Substitutions in an antibody Fv against a Corynebacterium pentapeptide repeat protein

The target, a pentapeptide repeat-containing protein from Corynebacterium: MYKQTPDTWFQEFAGRDISGKDFSGYDLTGINLEASICRGCSFRGAMLAWAILHNAYMKPVIASSEQLAHCEGFEADASEAVGMSL

The starting antibody Fv: VH: EVQLLESGGGLVQPGGSLRLSCAASGFTFSNYIMSWVRQAPGKGLEWVSAISPRTGRAYYADSVKGRFTISRDNSKNTLYLQMNSLRAEDTAVYYCAKLQSPYLYFDFWGQGTLVTVSS VL: DIQMTQSPSSLSASVGDRVTITCRASQSSDDPVNWYQQKPGKAPKLLIYATDNLQSGVPSRFSGSGSGTDFTLTISSLQPEDFATYYCQQFWLKKLTFGQGTKVEIK

This is the structural model for those sequences.
């Protein structure tokens, strides 16, 4: 069962440095992380369907390759977004 | 009670355009992903498009990308589908549907509106 | 892209029979499968979400199971009102995909 995401998170983190934040177990469907700095973030067990990752700094993160493949911008802008599967 | 009511279907020639509308009530429209799903006569269901409630980001099946545009007006509780460059294979009943996260399932559907693309 | 293949494409069964419909995804994933019922001339209706959760108002004779690539919908005791076409559906790689459908006829 997923945790409910605070409504403020959907637009709060774009362009921000949120390194090390623990997103484990949240429903992040459609969250905007565009141009954010997510180094060391955990997405363990989170839902990332249609999460927006264009220009996000995702190296390193705790996430499966499947989770990241569900995101917008993973393949196009993902040169800096490298998932570490656990 | 959740209600979804599609309108705007009809007969159109190939290459033509049509705009579908879906009036929503009985839920907080602005909180939910909304989607179009179509069904050609005698065929199965095909997902067409979805639109995020908060970012307005749109997602499309490959078969319609570049030709169809999904949009929403949260102040009017209305979902739209602008269909351009229509082809015979776009002939279908078009359903408006409410998409629930995180498991991404369609919990409520409208009755559908028929689009026929024929010379 | 993912393909969802349902089996069988159609079946005939008697009232009271146990009916099992399968849905096979072309790619293994952690993503769940959802099930819908559609009666002729009507919109689809959600039966099962997230593989094994019964939607409110759906009779308890319906159940779902599965993981990876293989998912099932089971009707424990078929009723006359269960004559319909059933669809599975999954989200994968930014797209929503339906199976081709399974038509259930009462014999």
């Amino acid at each position: 069962m997923y945790k409910q995401t605070p409504d403020t998170w959907f637009q709060e983190f774009a362009g921000r440095d949120i390194s090390g934040k623990d997103f484990s177990g949240y429903d992040l469907t459609g969250i905007n992380l565009e141009a954010s700095i997510c180094r060391g973030c955990s997405f363990r067990g989170a839902m990332l369907a249609w999460a927006i990752l264009h220009n996000a700094y995702m190296k390193p993160v705790i996430a499966s390759s499947e989770q990241l493949a569900h995101c917008e911008g993973f393949e196009a802008d993902a040169s800096e977004a490298v998932g570490m599967s656990l | 009670e959740v209600q979804l009511l599609e309108s705007g279907g009809g007969l159109v020639q190939p290459g033509g355009s049509l705009r579908l509308s879906c009036a929503a009530s009985g839920f907080t429209f602005s909180n939910y992903i909304m989607s179009w799903v179509r069904q050609a006569p005698g065929k199965g269901l095909e997902w067409v498009s979805a639109i995020s409630p908060r970012t307005g980001r749109a997602y499309y099946a490959d078969s319609v990308k570049g030709r169809f545009t999904i949009s929403r007006d949260n102040s009017k509780n209305t979902l739209y589908l602008q269909m351009n460059s229509l082809r015979a294979e776009d002939t279908a009943v078009y359903y408006c549907a409410k998409l629930q996260s995180p498991y991404l399932y369609f919990d409520f559907w409208g009755q559908g509106t028929l689009v026929t693309v024929s010379s | 892209d993912i393909q969802m293949t349902q089996s069988p494409s159609s079946l005939s069964a008697s009232v009271g029979d146990r009916v099992t419909i399968t849905c096979r995804a072309s790619q293994s994933s952690d993503d769940p499968v959802n099930w819908y019922q559609q009666k002729p001339g009507k919109a689809p209706k959600l039966l099962i979400y997230a593989t094994d959760n019964l939607q409110s108002g759906v009779p308890s004779r319906f159940s779902g199971s599965g993981s990876g690539t293989d998912f099932t919908l089971t009707i424990s005791s078929l009723q006359p009102e269960d004559f319909a076409t059933y669809y599975c559906q999954q989200f994968w790689l930014k797209k929503l995909t339906f199976g081709q459908g399974t038509k259930v006829e009462i014999k």

Residues are numbered sequentially along each chain, not by an antibody scheme. The site centers on target Trp50, a loop residue surrounded by heavy-chain Ile33, Trp47, Ala50, Tyr59 and Leu99 and light-chain Phe91, Lys94 and Leu96. The light chain also meets the target's helical Glu66, Ala69 and His70. Heavy-chain CDR-H3 reaches target Tyr2, Asp27, Thr29 and Met47, while CDR-H2 reaches target Asp7, Phe10 and Ile52.

All structures and binding effects here are computed with a model, not measured. Each step alters the current lead, initially the starting design, and is compared with it.

Step 1. Does light-chain L96I hurt or help binding to the target?

Result: Neither, by prediction. Leucine and isoleucine both rest against target Trp50 from this CDR-L3 position, so the different branching seems to matter little. The current lead stays.

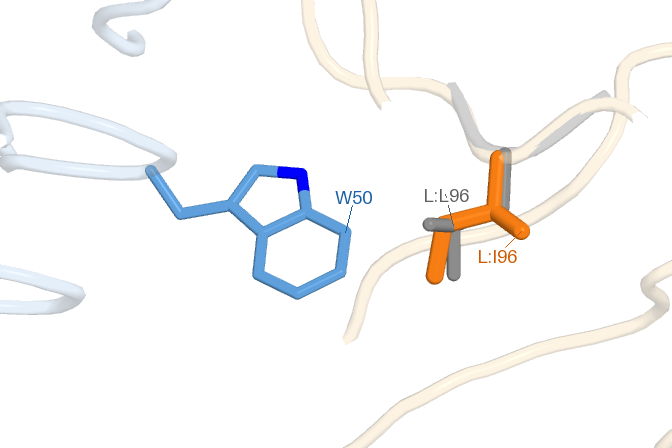
Light-chain L96I beside target Trp50, with the old side chain gray, the new one orange and the target blue. Only one of the repeated predictions is pictured each time, with dashes for its possible hydrogen bonds; the text goes by what most predictions agree on, which may be fewer bonds.

Step 2. Does light-chain W92Y/K94R leave binding unchanged?

Result: No, predicted binding goes up, and this CDR-L3 pair enters the current lead. Light-chain Tyr92 keeps the tryptophan's contact with target His70 but gives up Glu66. Light-chain Arg94 retains the lysine's contacts with target Trp50, His70 and Cys71 and adds hydrogen bonds to the backbone of Ala69 and Cys71. Elsewhere, heavy-chain Tyr59 gains a hydrogen bond to target Glu72, and light-chain Asp31 settles against target His70. Arginine's broad guanidinium group suits backbone carbonyls and may explain the gain, though neither substitution is tested alone.

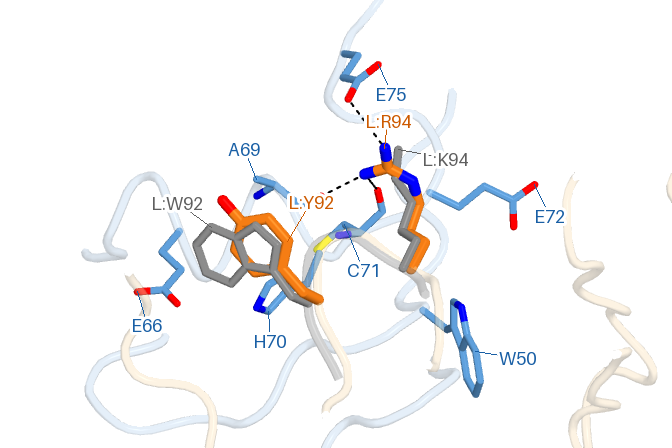
Light-chain W92Y/K94R with target Trp50, Glu66, Ala69, His70 and Cys71.

Step 3. How does heavy-chain P102F change affinity for the target?

Result: It is predicted to lower it sharply and is set aside. The CDR-H3 proline fits against target Tyr2, Asp27 and Met47, whereas the phenylalanine variant cannot be placed reliably on the target. The ring may be too bulky, or the loop may need proline's rigidity.

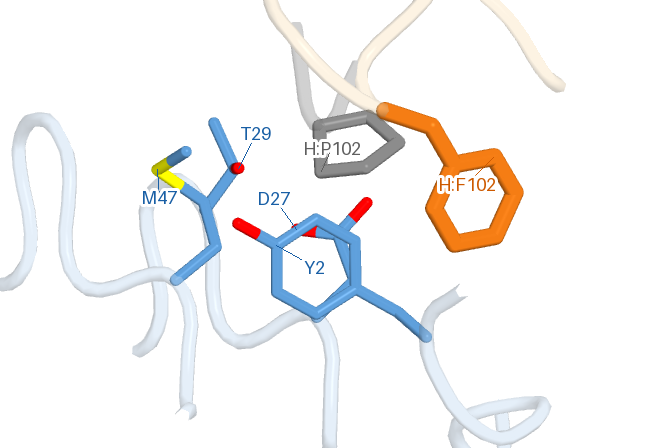
Heavy-chain P102F with target Tyr2, Asp27, Thr29 and Met47.

Step 4. Does light-chain S29N/F91Y hurt or help binding?

Result: It hurts predicted binding badly, and the current lead stands. In CDR-L1, serine and asparagine alike only graze target Glu66. Light-chain Tyr91 keeps the phenylalanine's packing against target Ala49, Trp50 and His70 and adds hydrogen bonds to the backbone of Trp50 and His70, while light-chain Asp31 loses its packing against target His70. These contacts do not explain so large a loss. Burying a hydroxyl may be costly, but the two substitutions are not separated.

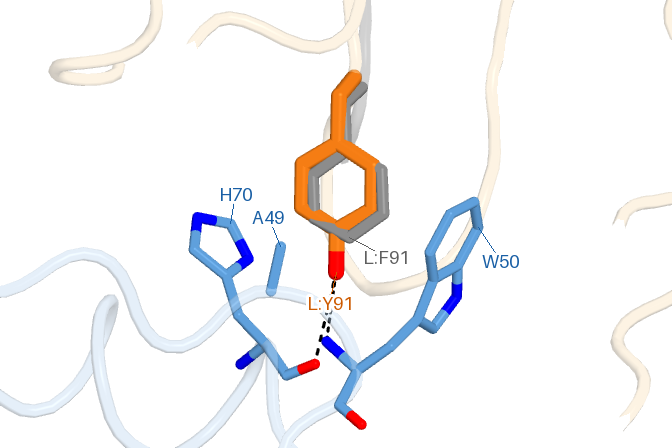
Light-chain F91Y with target Ala49, Trp50 and His70.

Step 5. Does heavy-chain P102R leave binding unchanged?

Result: No, modelled binding falls steeply, so proline stays. Arginine still lies against target Tyr2 and Asp27 but loses Met47. With both an aromatic and a positive side chain faring poorly, even beside an aspartate, proline's compact shape or its hold on the backbone is probably what counts.

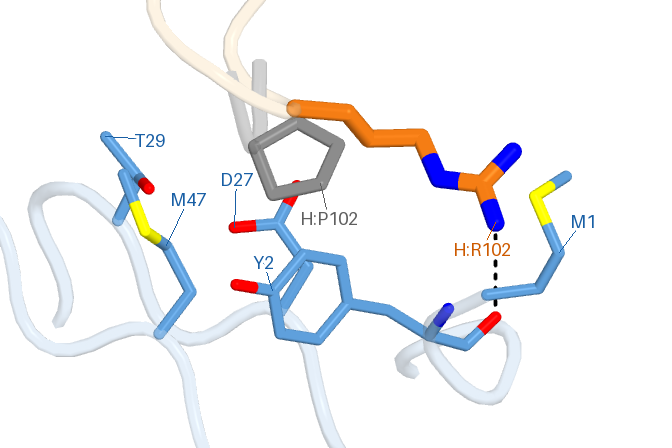
Heavy-chain P102R with target Tyr2, Asp27, Thr29 and Met47.

Step 6. How does light-chain F91V/L93F change affinity?

Result: Expected affinity drops greatly, and neither substitution is kept. In the current lead, light-chain Phe91 covers target Ala49, Trp50 and His70, while light-chain Leu93 touches target Ala69 and hydrogen-bonds through its backbone to His70. The variant yields no trustworthy bound structure. Valine may leave a cavity, or the new phenylalanine may crowd the helix.

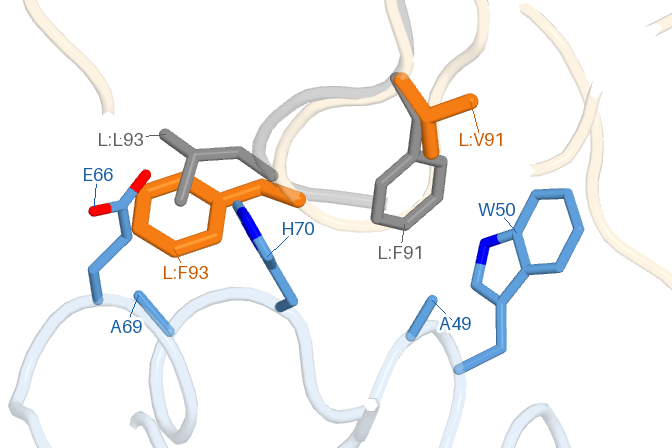
Light-chain F91V/L93F, laid onto the earlier design's pose, with target Ala49, Trp50, Ala69 and His70.

Step 7. Does heavy-chain S52L hurt or help binding?

Result: It helps in the prediction and joins the current lead. The CDR-H2 serine scarcely reaches target Gly30, whereas leucine presses against both Gly30 and Trp50. Nearby, heavy-chain Tyr59 gains packing against target Glu72 and loses its hydrogen bond to the Trp50 backbone. Glycine leaves room beside it, and filling that room with a nonpolar side chain plausibly outweighs the lost bond.

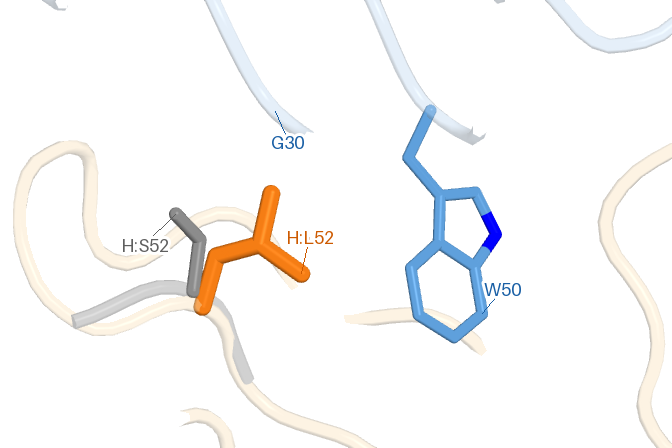
Heavy-chain S52L with target Gly30 and Trp50.

Step 8. Does heavy-chain Y103S leave binding unchanged?

Result: No, computed binding goes down, so tyrosine remains. This CDR-H3 ring leans on target Tyr2, while serine makes no lasting contact with the target. The short side chain apparently cannot replace the aromatic surface.

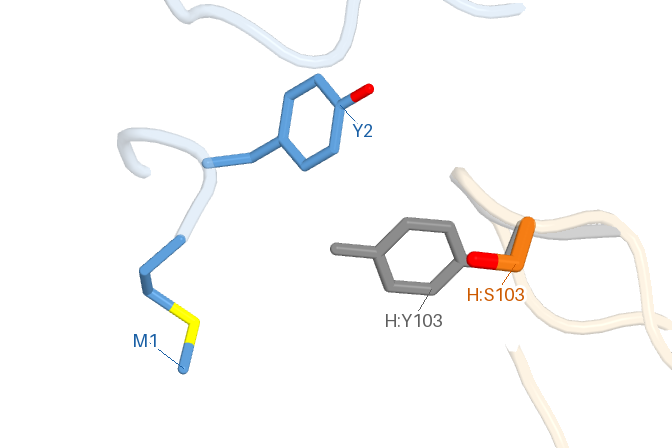
Heavy-chain Y103S with target Met1 and Tyr2.

Step 9. How does light-chain R94S change affinity?

Result: It is expected to lower it, and arginine is retained. Serine keeps the hydrogen bond from its own backbone to target Trp50 and adds one to the His70 backbone, and heavy-chain Tyr59 regains its bond to target Trp50. Gone, however, are arginine's packing against target Trp50, His70, Cys71 and Glu72 and its bonds to the Ala69 and Cys71 backbone. The long side chain's reach seems worth more than the replacement bonds.

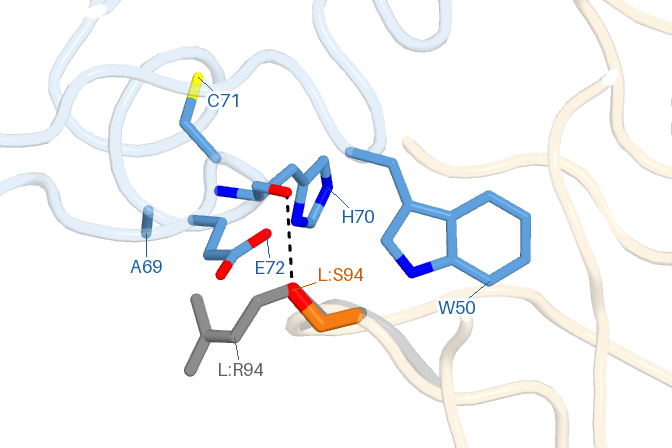
Light-chain R94S with target Trp50, Ala69, His70, Cys71 and Glu72.

Step 10. Does heavy-chain S101D/P102Y hurt or help binding?

Result: It hurts severely in the model and is dropped. Heavy-chain Ser101 hydrogen-bonds to target Asp27 and touches Thr29, next to the proline's contacts with Tyr2, Asp27 and Met47. No dependable placement emerges for the variant. Aspartate could repel target Asp27, but other large replacements for the proline do comparable harm alone, so repulsion need not be involved.

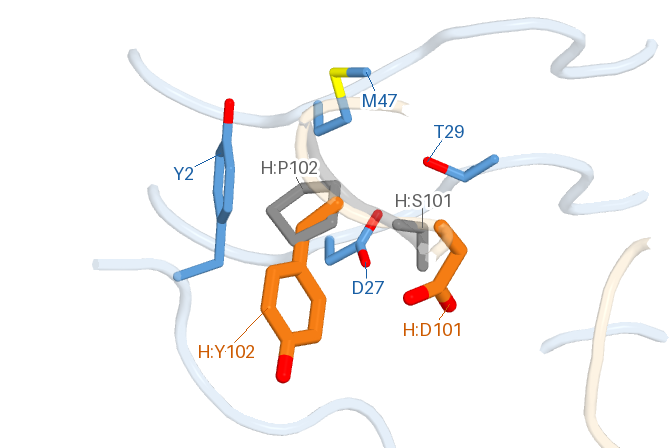
Heavy-chain S101D/P102Y with target Tyr2, Asp27, Thr29 and Met47.

Step 11. Does light-chain V33L/L93K leave binding unchanged?

Result: Yes, predicted binding is about the same, and the current lead stays. Neither valine nor leucine at CDR-L1 position 33 consistently meets the target. Light-chain Lys93 preserves the contact with target Ala69, presumably through its hydrocarbon stem, and its backbone still bonds to target His70.

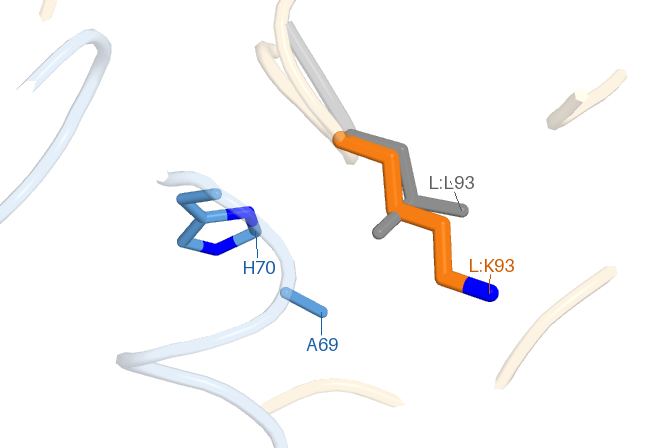
Light-chain L93K with target Ala69 and His70.

Step 12. How does heavy-chain I33V change affinity?

Result: Modelled affinity hardly moves, so isoleucine is kept. Both residues contact target Trp50 from CDR-H1, which suggests that isoleucine's extra carbon contributes little.

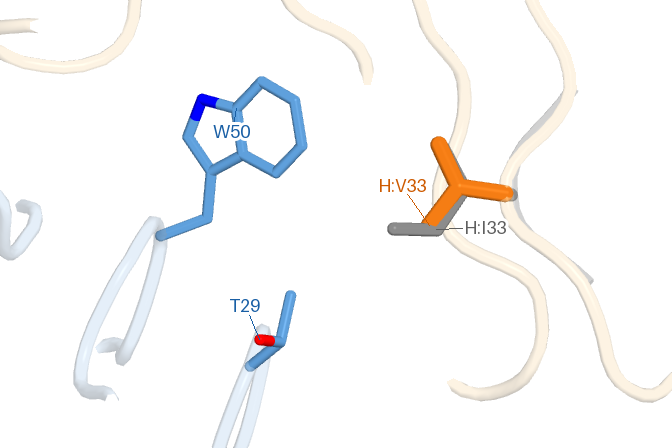
Heavy-chain I33V with target Thr29 and Trp50.

Step 13. Does heavy-chain Y103N/light-chain S29G hurt or help binding?

Result: It hurts computed binding and is not carried forward. Heavy-chain Asn103 loses the tyrosine's contact with target Tyr2, while light-chain Gly29, like serine, only brushes target Glu66. The resemblance to step 8 points to the missing ring, although glycine may also contribute.

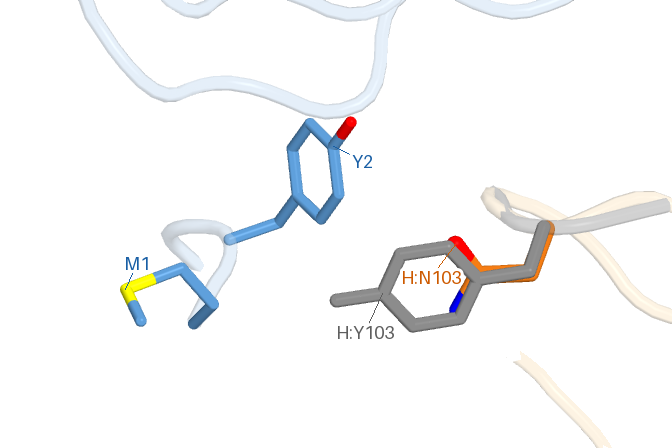
Heavy-chain Y103N with target Met1 and Tyr2.

Step 14. Does light-chain S29T leave binding unchanged?

Result: Yes, essentially unchanged by prediction, and serine stays. Either residue makes only glancing contact with target Glu66, so the added methyl group probably has little to engage.

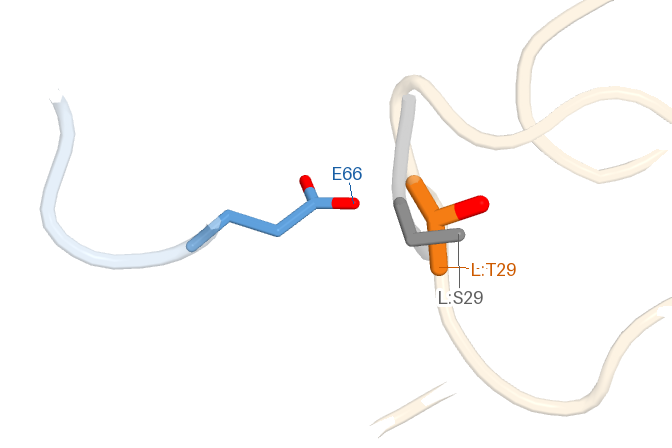
Light-chain S29T with target Glu66.

Step 15. How does heavy-chain R54Y/light-chain L93N change affinity?

Result: It is predicted to leave it about level, and the pair is not adopted. In CDR-H2, tyrosine trades arginine's salt bridge with target Asp7 for packing, while keeping the Phe10 contact and the backbone hydrogen bond to Gln11. Light-chain Asn93 keeps its backbone bond to target His70 but loses Ala69, and light-chain Tyr92 slips off target His70. These changes may be individually minor or may offset one another.

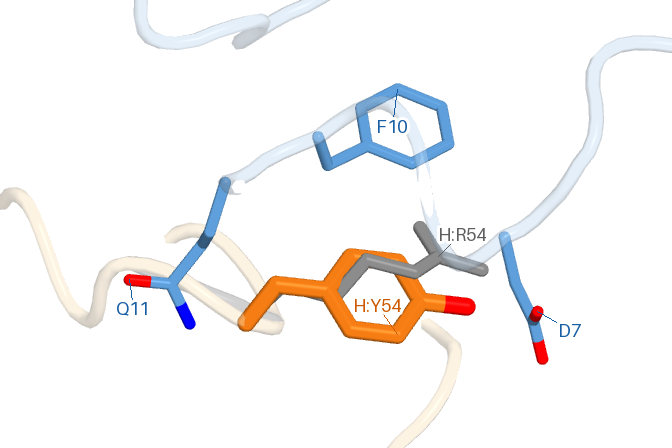
Heavy-chain R54Y with target Asp7, Phe10 and Gln11.

The best design overall carries light-chain W92Y/K94R and heavy-chain S52L. It is predicted to bind far better than the start, and its interface is modelled with confidence.

Its sequence: VH: EVQLLESGGGLVQPGGSLRLSCAASGFTFSNYIMSWVRQAPGKGLEWVSAILPRTGRAYYADSVKGRFTISRDNSKNTLYLQMNSLRAEDTAVYYCAKLQSPYLYFDFWGQGTLVTVSS VL: DIQMTQSPSSLSASVGDRVTITCRASQSSDDPVNWYQQKPGKAPKLLIYATDNLQSGVPSRFSGSGSGTDFTLTISSLQPEDFATYYCQQFYLRKLTFGQGTKVEIK

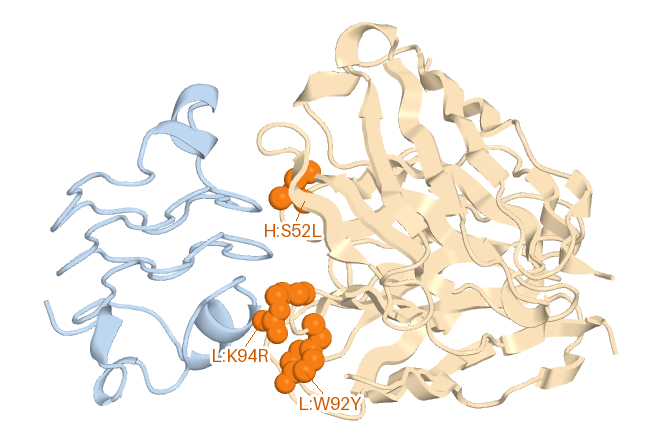
The whole final complex, with the target pale blue, the binder pale orange, and the side chains of heavy-chain S52L and light-chain W92Y/K94R as orange spheres.

The predictions favor a binder that encloses target Trp50 in nonpolar side chains, including leucine at heavy-chain 52 and, judging from paired substitutions only, phenylalanine at light-chain 91. They favor a long hydrogen-bond donor, arginine, at light-chain 94 to reach the backbone of target Ala69 and Cys71, here accompanied by light-chain Tyr92. Facing target Tyr2, they favor compact proline at heavy-chain 102 and an aromatic ring at heavy-chain 103.

Conservative swaps at heavy-chain 33 and light-chain 29 and 96 appear tolerated, as do some paired changes involving heavy-chain 54 and light-chain 93. The computed outcomes argue against large side chains at heavy-chain 102, small polar ones at heavy-chain 103 or light-chain 94, and, less certainly, shrinking light-chain Phe91 or giving it a hydroxyl, even when new hydrogen bonds appear.